# Fitting a minibinder to Immunity protein 22

A tyrosine stands at one edge of the binding site on Immunity protein 22 from Streptomyces, offering a partner both an aromatic ring and backbone hydrogen bonds. Beyond it lie a largely hydrophobic sheet and an acidic, glycine-rich loop.

The target sequence: MGYWGYYVVGRADRPLAELAALSGAPGMTLRQETPGGWQIWEYPGGEGDVGNMLELAHQTGEPALFGYVMDSECAVIEAAGPESGAWAACIGREAMARRLGAGEDVSLDDYFLQPRDAAERAVAWAAEAGHTVTAEALLGVFDTDPDSLAENHFFQLLDGLGVVPL

The starting binder, a helical protein of 63 residues: MTKEEFRKEFEEKAKDDKALLKIFDKLLDKIDLDDEDFEKIRKNFGRKRAVLLAFIIYLARKQ

Structure prediction before any mutation:
């Protein structure tokens, strides 16, 4: 069985788990804290709802995002910057399409930005955190399904955003 | 709640989102959820669409 769970990412002067925006996810565990002030919290399991990333971004004044990893095959990304706003993207688009039964009459693009658009929004997200990155450096994370675990691909995204250097 | 009761509530909730209705119908045809599962999904109608769909797939993992 693969992993099911959330990784919540934000930057704040206190534990993210204490913030009202994340009150729906009691019992998160701090996975990592970086020298740059980033926190990665983990909420394992598929039944929880970690809340709204735009609300978290407004409460912290910093960009925020989560990855909801599904069976280590794909992930839902929800991200928001205080100025750039909210957006949603997908890691593992082929795997997600199979699980949703997407075809001619239903498209992933109804739910998730296309990879290039996601990469461009991710550049704006990173810029709000003071990180200069390129859409080309991020495109592969959104455009290519993971060849291993989707959670590893998620941390590649965090590296590309300047949040957690690999 | 039963599948029939759930479908009625979901169709009202998603009446303005034809793509969501279509994906949901396809998912329900492919997975076998019990009455308790439908109640859990109903309680989560306030979640964003992509997360709601992922949650439904999560509930189906026991199959």
């Amino acid at each position: 069985m693969g992993y099911w769970g959330y990784y919540v990412v934000g930057r704040a002067d206190r534990p993210l788990a204490e913030l009202a925006a994340l009150s729906g996810a009691p019992g998160m565990t701090l996975r990592q804290e970086t020298p740059g002030g980033w926190q990665i919290w983990e909420y394992p399991g598929g039944e929880g709802d970690v809340g709204n990333m735009l609300e978290l971004a407004h409460q912290t004044g910093e960009p925020a995002l989560f990855g909801y990893v599904m069976d280590s095959e794909c992930a839902v990304i929800e991200a928001a910057g205080p100025e750039s706003g909210a957006w949603a993207a997908c890691i593992g688009r082929e795997a997600m399409a199979r699980r949703l039964g997407a075809g001619e009459d239903v498209s992933l693009d109804d739910y998730f930005l296309q990879p290039r658009d996601a990469a461009e929004r991710a550049v704006a997200w990173a810029a709000e955190a003071g990180h200069t990155v390129t859409a080309e450096a991020l495109l592969g994370v959104f455009d290519t399904d993971p060849d291993s675990l989707a959670e590893n691909h998620f941390f590649q995204l965090l590296d590309g955003l300047g949040v957690v250097p690999l | 709640m039963t599948k029939e009761e759930f479908r009625k509530e979901f169709e009202e909730k998603a009446k303005d989102d034809k793509a969501l209705l279509k994906i949901f119908d396809k998912l329900l045809d492919k997975i076998d959820l019990d009455d308790e599962d439908f109640e859990k999904i109903r309680k989560n109608f306030g979640r964003k669409r992509a997360v709601l769909l992922a949650f439904i797939i999560y509930l189906a993992r026991k199959q």

All structures and binding outcomes here are computational predictions, and none has been measured. Each step mutates the reference, meaning the best binder so far, and its mutations carry forward only if the variant ranks higher.

## The face against the sheet

The first step is K48E+A50L+L53Y+Y58W. Binder K48 forms a salt bridge with target E78, while A50, L53 and Y58 rest on target F112, Y111 and W4/G46/E47, respectively. The variant ranks lower and has no reliable pose. Placing an acid near E78 may contribute, as may enlarging three side chains at once.

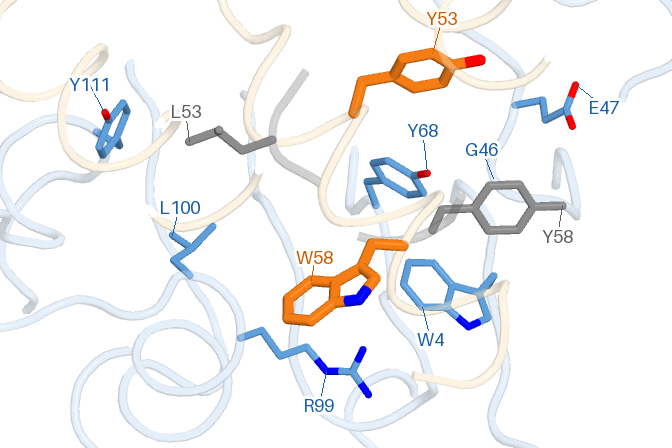
L53Y and Y58W overlaid on the earlier pose (old side chains gray, new orange), with target W4, G46, E47, Y68, R99, L100 and Y111 in blue. Each close-up shows one of several predicted models, with close polar atoms joined by dashes; only those that persist from model to model count as bonds in the text.

Next comes A19I+L20I+K40Y+F55R. Binder A19 and L20 hold target Y111, K40 pairs with target E47, and F55 lies against target G46 and E47. Predicted affinity falls. The binder's placement becomes uncertain, so the removal of K40's charge is only one possible cause.

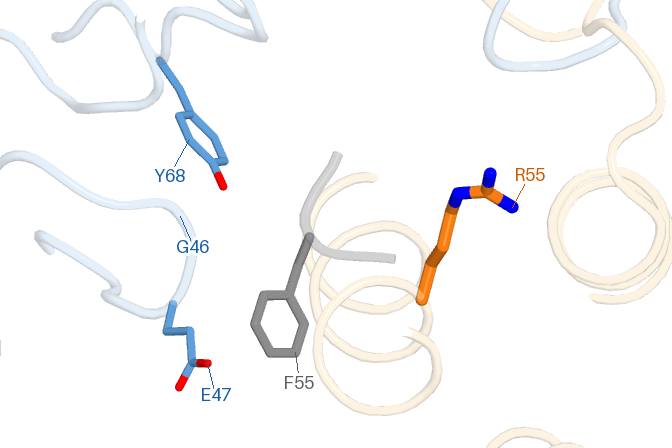
F55R overlaid on the earlier pose, with target G46, E47 and Y68.

V51F+I57W changes a valine touching target F66 and Y68 and an isoleucine touching target M70, R99 and L100. This is a poorer predicted binder, again without a dependable pose. Two large rings may overfill the available space.

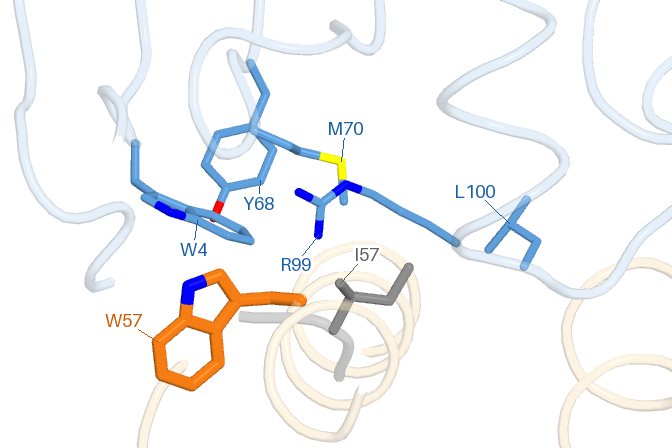
I57W near target M70, R99 and L100.

V51N+I57L revisits the same two residues. Computed binding goes up, and this becomes the reference. N51 hydrogen-bonds to target Y6 and D49 while still touching F66, and L57 meets target M70 and L100. The new polar contacts may outweigh the accompanying loss of binder K48's salt bridge, though neither mutation is tested alone.

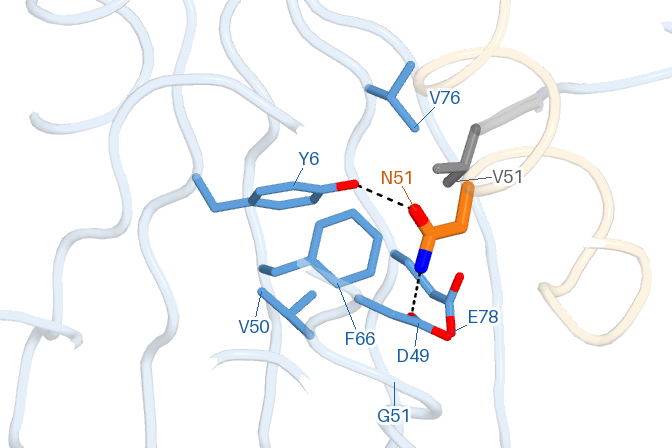
V51N with target Y6, D49 and F66.

## Around the acidic loop and behind the interface

N44Q lengthens a residue in the binder's third helix that has no lasting contact with the target. It is predicted to be deleterious. Q44 makes no steady contact either, but binder R47 loses a hydrogen bond to target Y6 and Y58 leaves target Y68, suggesting an indirect effect.

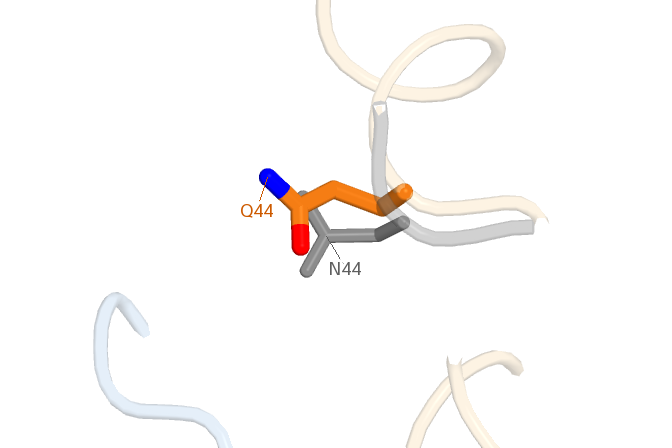
N44Q, with no target residue close enough to draw.

R47H replaces an arginine that hydrogen-bonds to target Y6 and the G48 backbone and leans on D49. Predicted affinity falls sharply, and no convincing pose remains. Histidine, shorter and mostly uncharged, probably cannot match arginine's reach into this acidic loop.

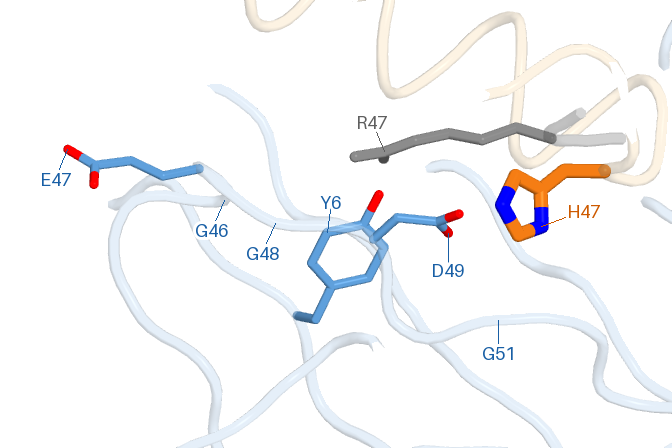
R47H with target Y6, G48 and D49.

F6I+L27I alters the binder's first two helices, at positions currently without steady target contacts. The pair ranks lower. Neither isoleucine engages the target. Binder R49 and A50 gain backbone hydrogen bonds to target Y111, but R47 loses target Y6 and Y58 loses target W4, perhaps because the helices pack differently.

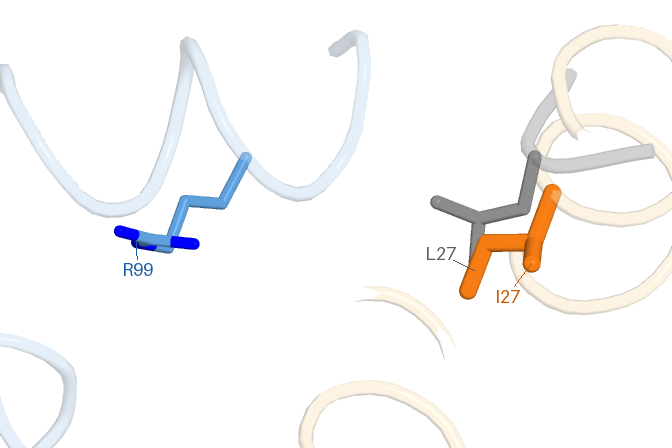
L27I with target R99.

In L20M+I31V+A50T+F55Y, the first two residues have no stable target partner, A50 grazes target V76 and A88, and F55 touches target G46. The result is a better predicted binder, and all four mutations are kept. T50 contacts target F66 and hydrogen-bonds to E78, Y55 lies against target E47, and M20 brushes target Y111. Threonine's hydroxyl and methyl plausibly suit this mixed polar and oily patch, but the credit cannot be divided.

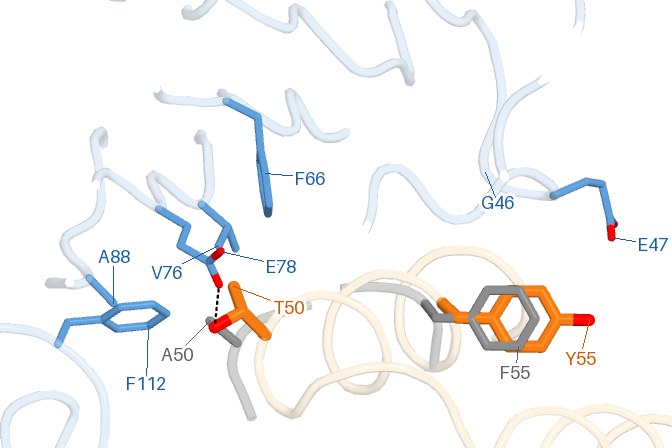
A50T and F55Y with target G46, E47, F66 and E78.

R47H returns on this new reference, where the arginine bonds to the backbone of target E47 and G48 and touches D49. Computed binding goes down. H47 has no persistent target contact, and new hydrogen bonds from binder A19 and K22 apparently fail to compensate.

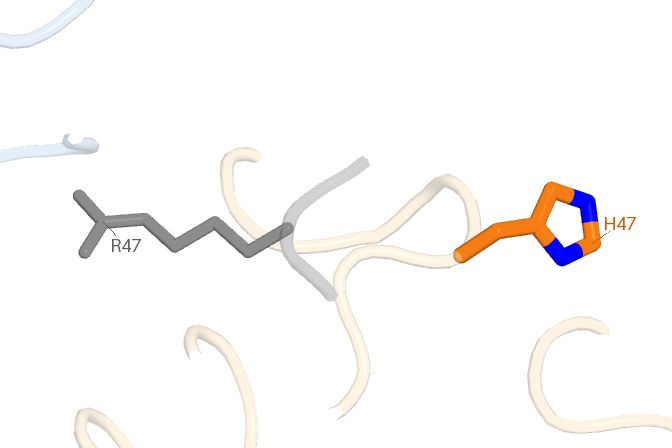
R47H, with the old binder overlaid on the new pose and no target residue close enough to draw.

K48G removes a binder loop side chain that rests on target N52. Predicted affinity rises, so the glycine stays. G48 only skims N52, while binder L53 gains contact with target F112. Glycine's backbone freedom may help the following helix settle.

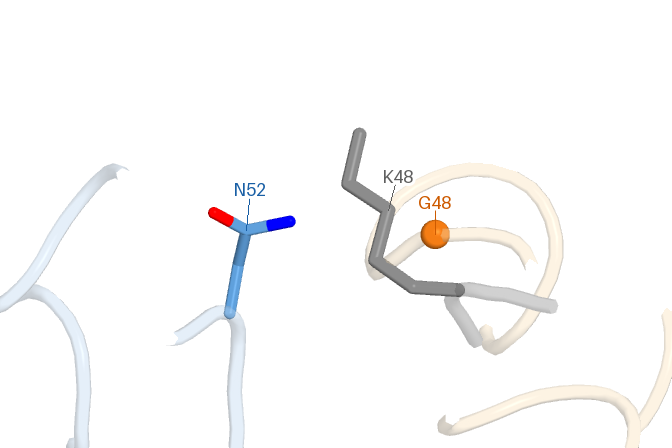
K48G beside target N52.

R47T shortens the arginine, which now forms a salt bridge with target D49 and a backbone hydrogen bond to target N52. The variant ranks far lower. T47 still touches and hydrogen-bonds to D49, which suggests that a short neutral donor is a poor substitute for the charge pair.

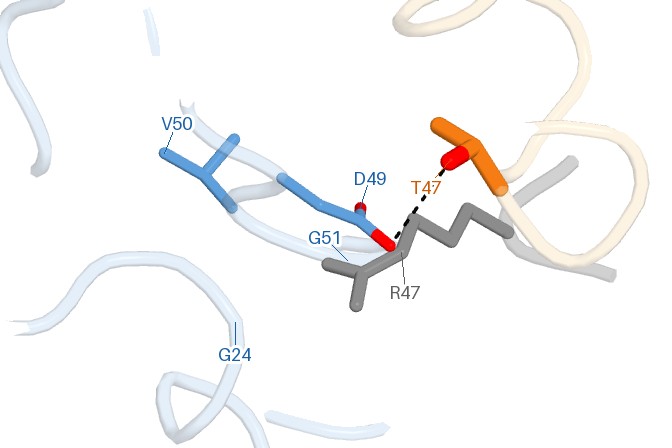
R47T with target D49, V50 and G51.

F38I+N51P changes a phenylalanine with no regular target contact and an asparagine that bonds to the target's G51 backbone and touches F66. Predicted affinity drops. I38 remains unengaged, and P51 sits against target N52, F66 and E78. Proline cannot donate a hydrogen bond, which may matter, as may altered binder packing around position 38.

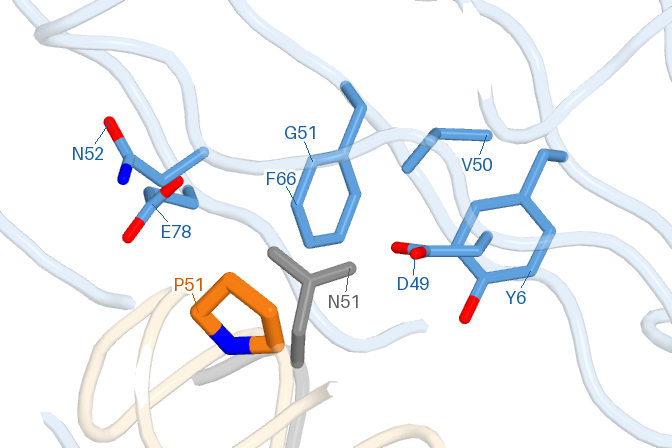
N51P with target G51, N52, F66 and E78.

## Across both flanks of the site

I23F+K26Q+R47T+Y58K spans the interface. I23 touches target L100 and Y111, K26 and R47 pair with target D105 and D49, and Y58 lies on target E47 and Y68. Computed binding goes down steeply. F23 adds target V106 and K58 bonds to the backbone of target G46 and G48, but both salt bridges vanish. Given its effect alone, R47T could explain much of the loss.

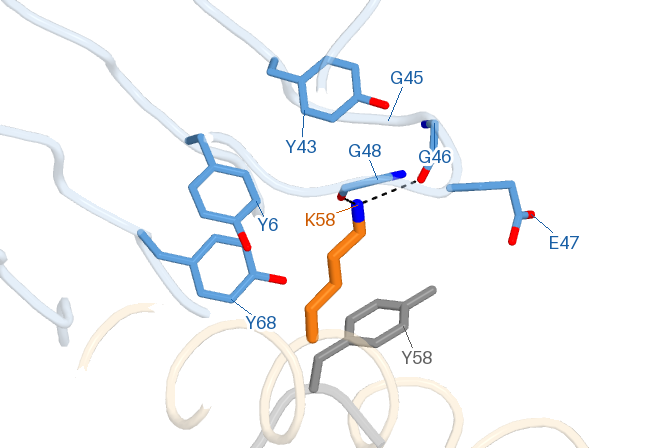
Y58K with target G46, E47, G48 and Y68.

In M20F+N51H+L53F+R61P, the old residues contact target Y111, G51/F66, Y111/F112 and W4, respectively. This is a much poorer predicted binder, even though H51 hydrogen-bonds to target Y6 and D49 and F53 reaches target V76 and L100. F20 loses its contact, P61 only grazes target R99, and binder K26 loses its salt bridge. Proline may also distort the end of the helix.

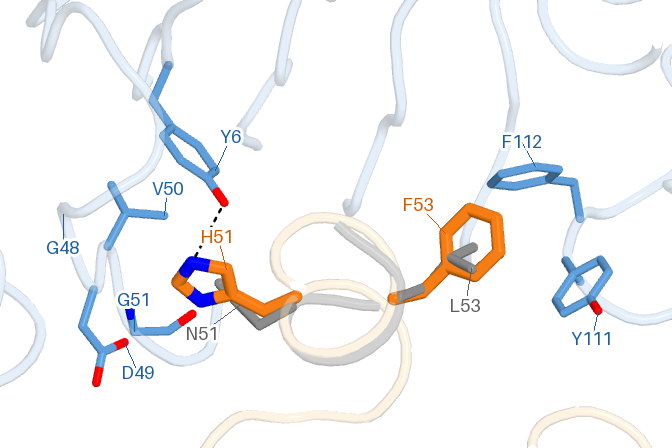
N51H and L53F with target Y6, D49, Y111 and F112.

R47H is now tried beside the binder's G48, with the arginine paired to target D49. It is predicted to be strongly deleterious. H47 touches and hydrogen-bonds to D49 as threonine does, again pointing to a need for charge and length.

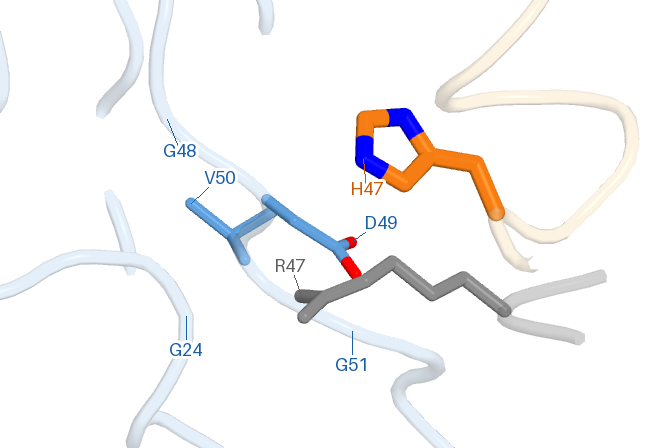
R47H with target G48, D49, V50 and G51.

I23F+K26M+R47D+Q63I changes the isoleucine on target L100 and Y111, the partners of target D105 and D49, and an unengaged terminal glutamine. The design ranks far lower and cannot be placed reliably. Repulsion between binder D47 and target D49 is a plausible contributor.

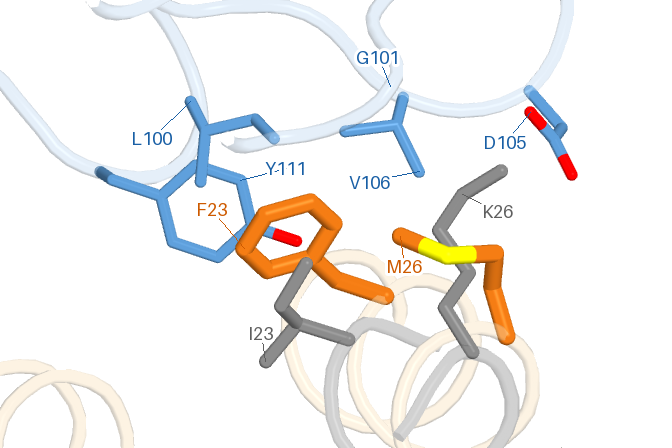
I23F and K26M overlaid on the earlier pose, with target L100, G101, D105, V106 and Y111.

## The patch around target L100

I23F+I56L combines the same change over target L100 and Y111 with one at a position lacking steady target contact. Predicted affinity rises, making this the reference. F23 rests on L100, and L56 stays off the target. Binder R49 gains a bond to the Y111 backbone and T50 reaches target A88, although K26 loses its salt bridge. The contacts do not single out a cause, but phenylalanine is evidently tolerated in this setting.

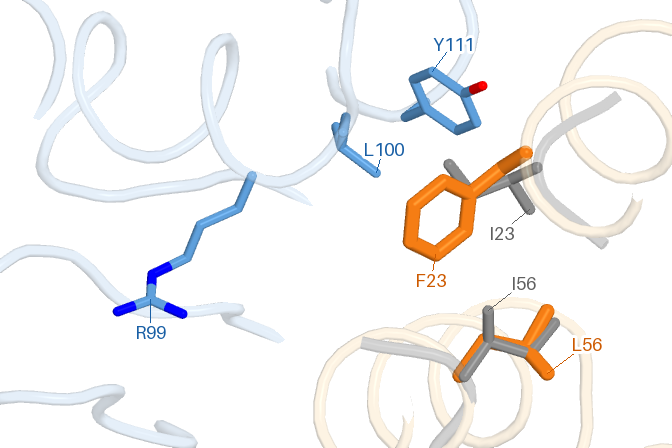
I23F and I56L with target R99, L100 and Y111.

R49E+L57F replaces an arginine bonded to the backbone of target D110 and Y111 and a leucine nestled against target M70, R99 and L100. Computed binding goes down. The pose shifts: E49 scarcely reaches Y111, binder A19 lets go of it, and F57 meets target M70, V76, M96 and L100. Glutamate cannot donate arginine's hydrogen bonds, and the larger ring may displace the helix.

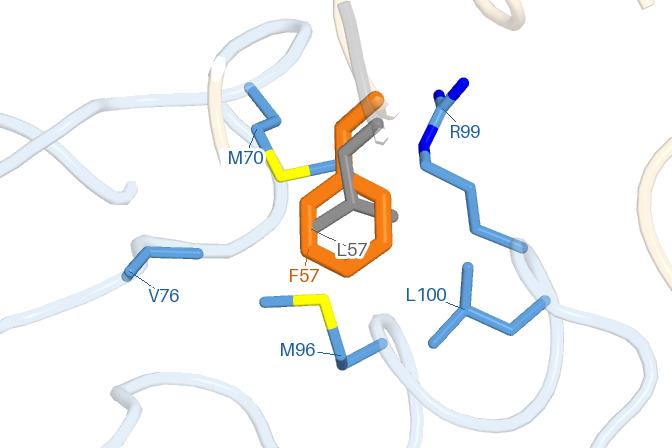
L57F with target M70, V76, M96, R99 and L100.

## The whole interface

The best design carries L20M+I23F+I31V+K48G+A50T+V51N+F55Y+I56L+I57L. It is a far better predicted binder than the start, with a confidently modelled interface.

Its sequence: MTKEEFRKEFEEKAKDDKAMLKFFDKLLDKVDLDDEDFEKIRKNFGRGRTNLLAYLLYLARKQ

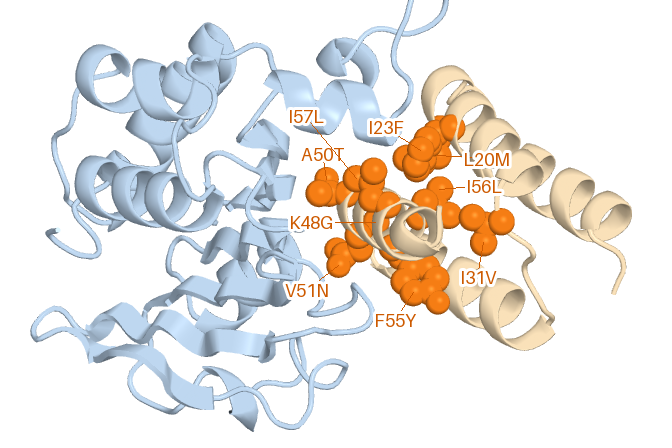
The final complex, with the target pale blue, the binder pale orange and side chains that differ from the start as orange spheres.

The predictions most clearly favor arginine at binder position 47, facing target D49, and they prefer glycine to lysine at 48. On evidence from combined mutations, they also favor small polar residues at 50 and 51, leucine at 57 against target M70 and L100, and phenylalanine at 23. Binder Y55, Y58 and K40 meet the acidic loop around target E47, while A19, R49 and L53 hold target Y111.

They disfavor histidine or threonine at binder position 47. With less certainty, since these mutations come with others, they also argue against acids at 47 to 49, aromatic rings at 51, 53 or 57, and proline in the last helix.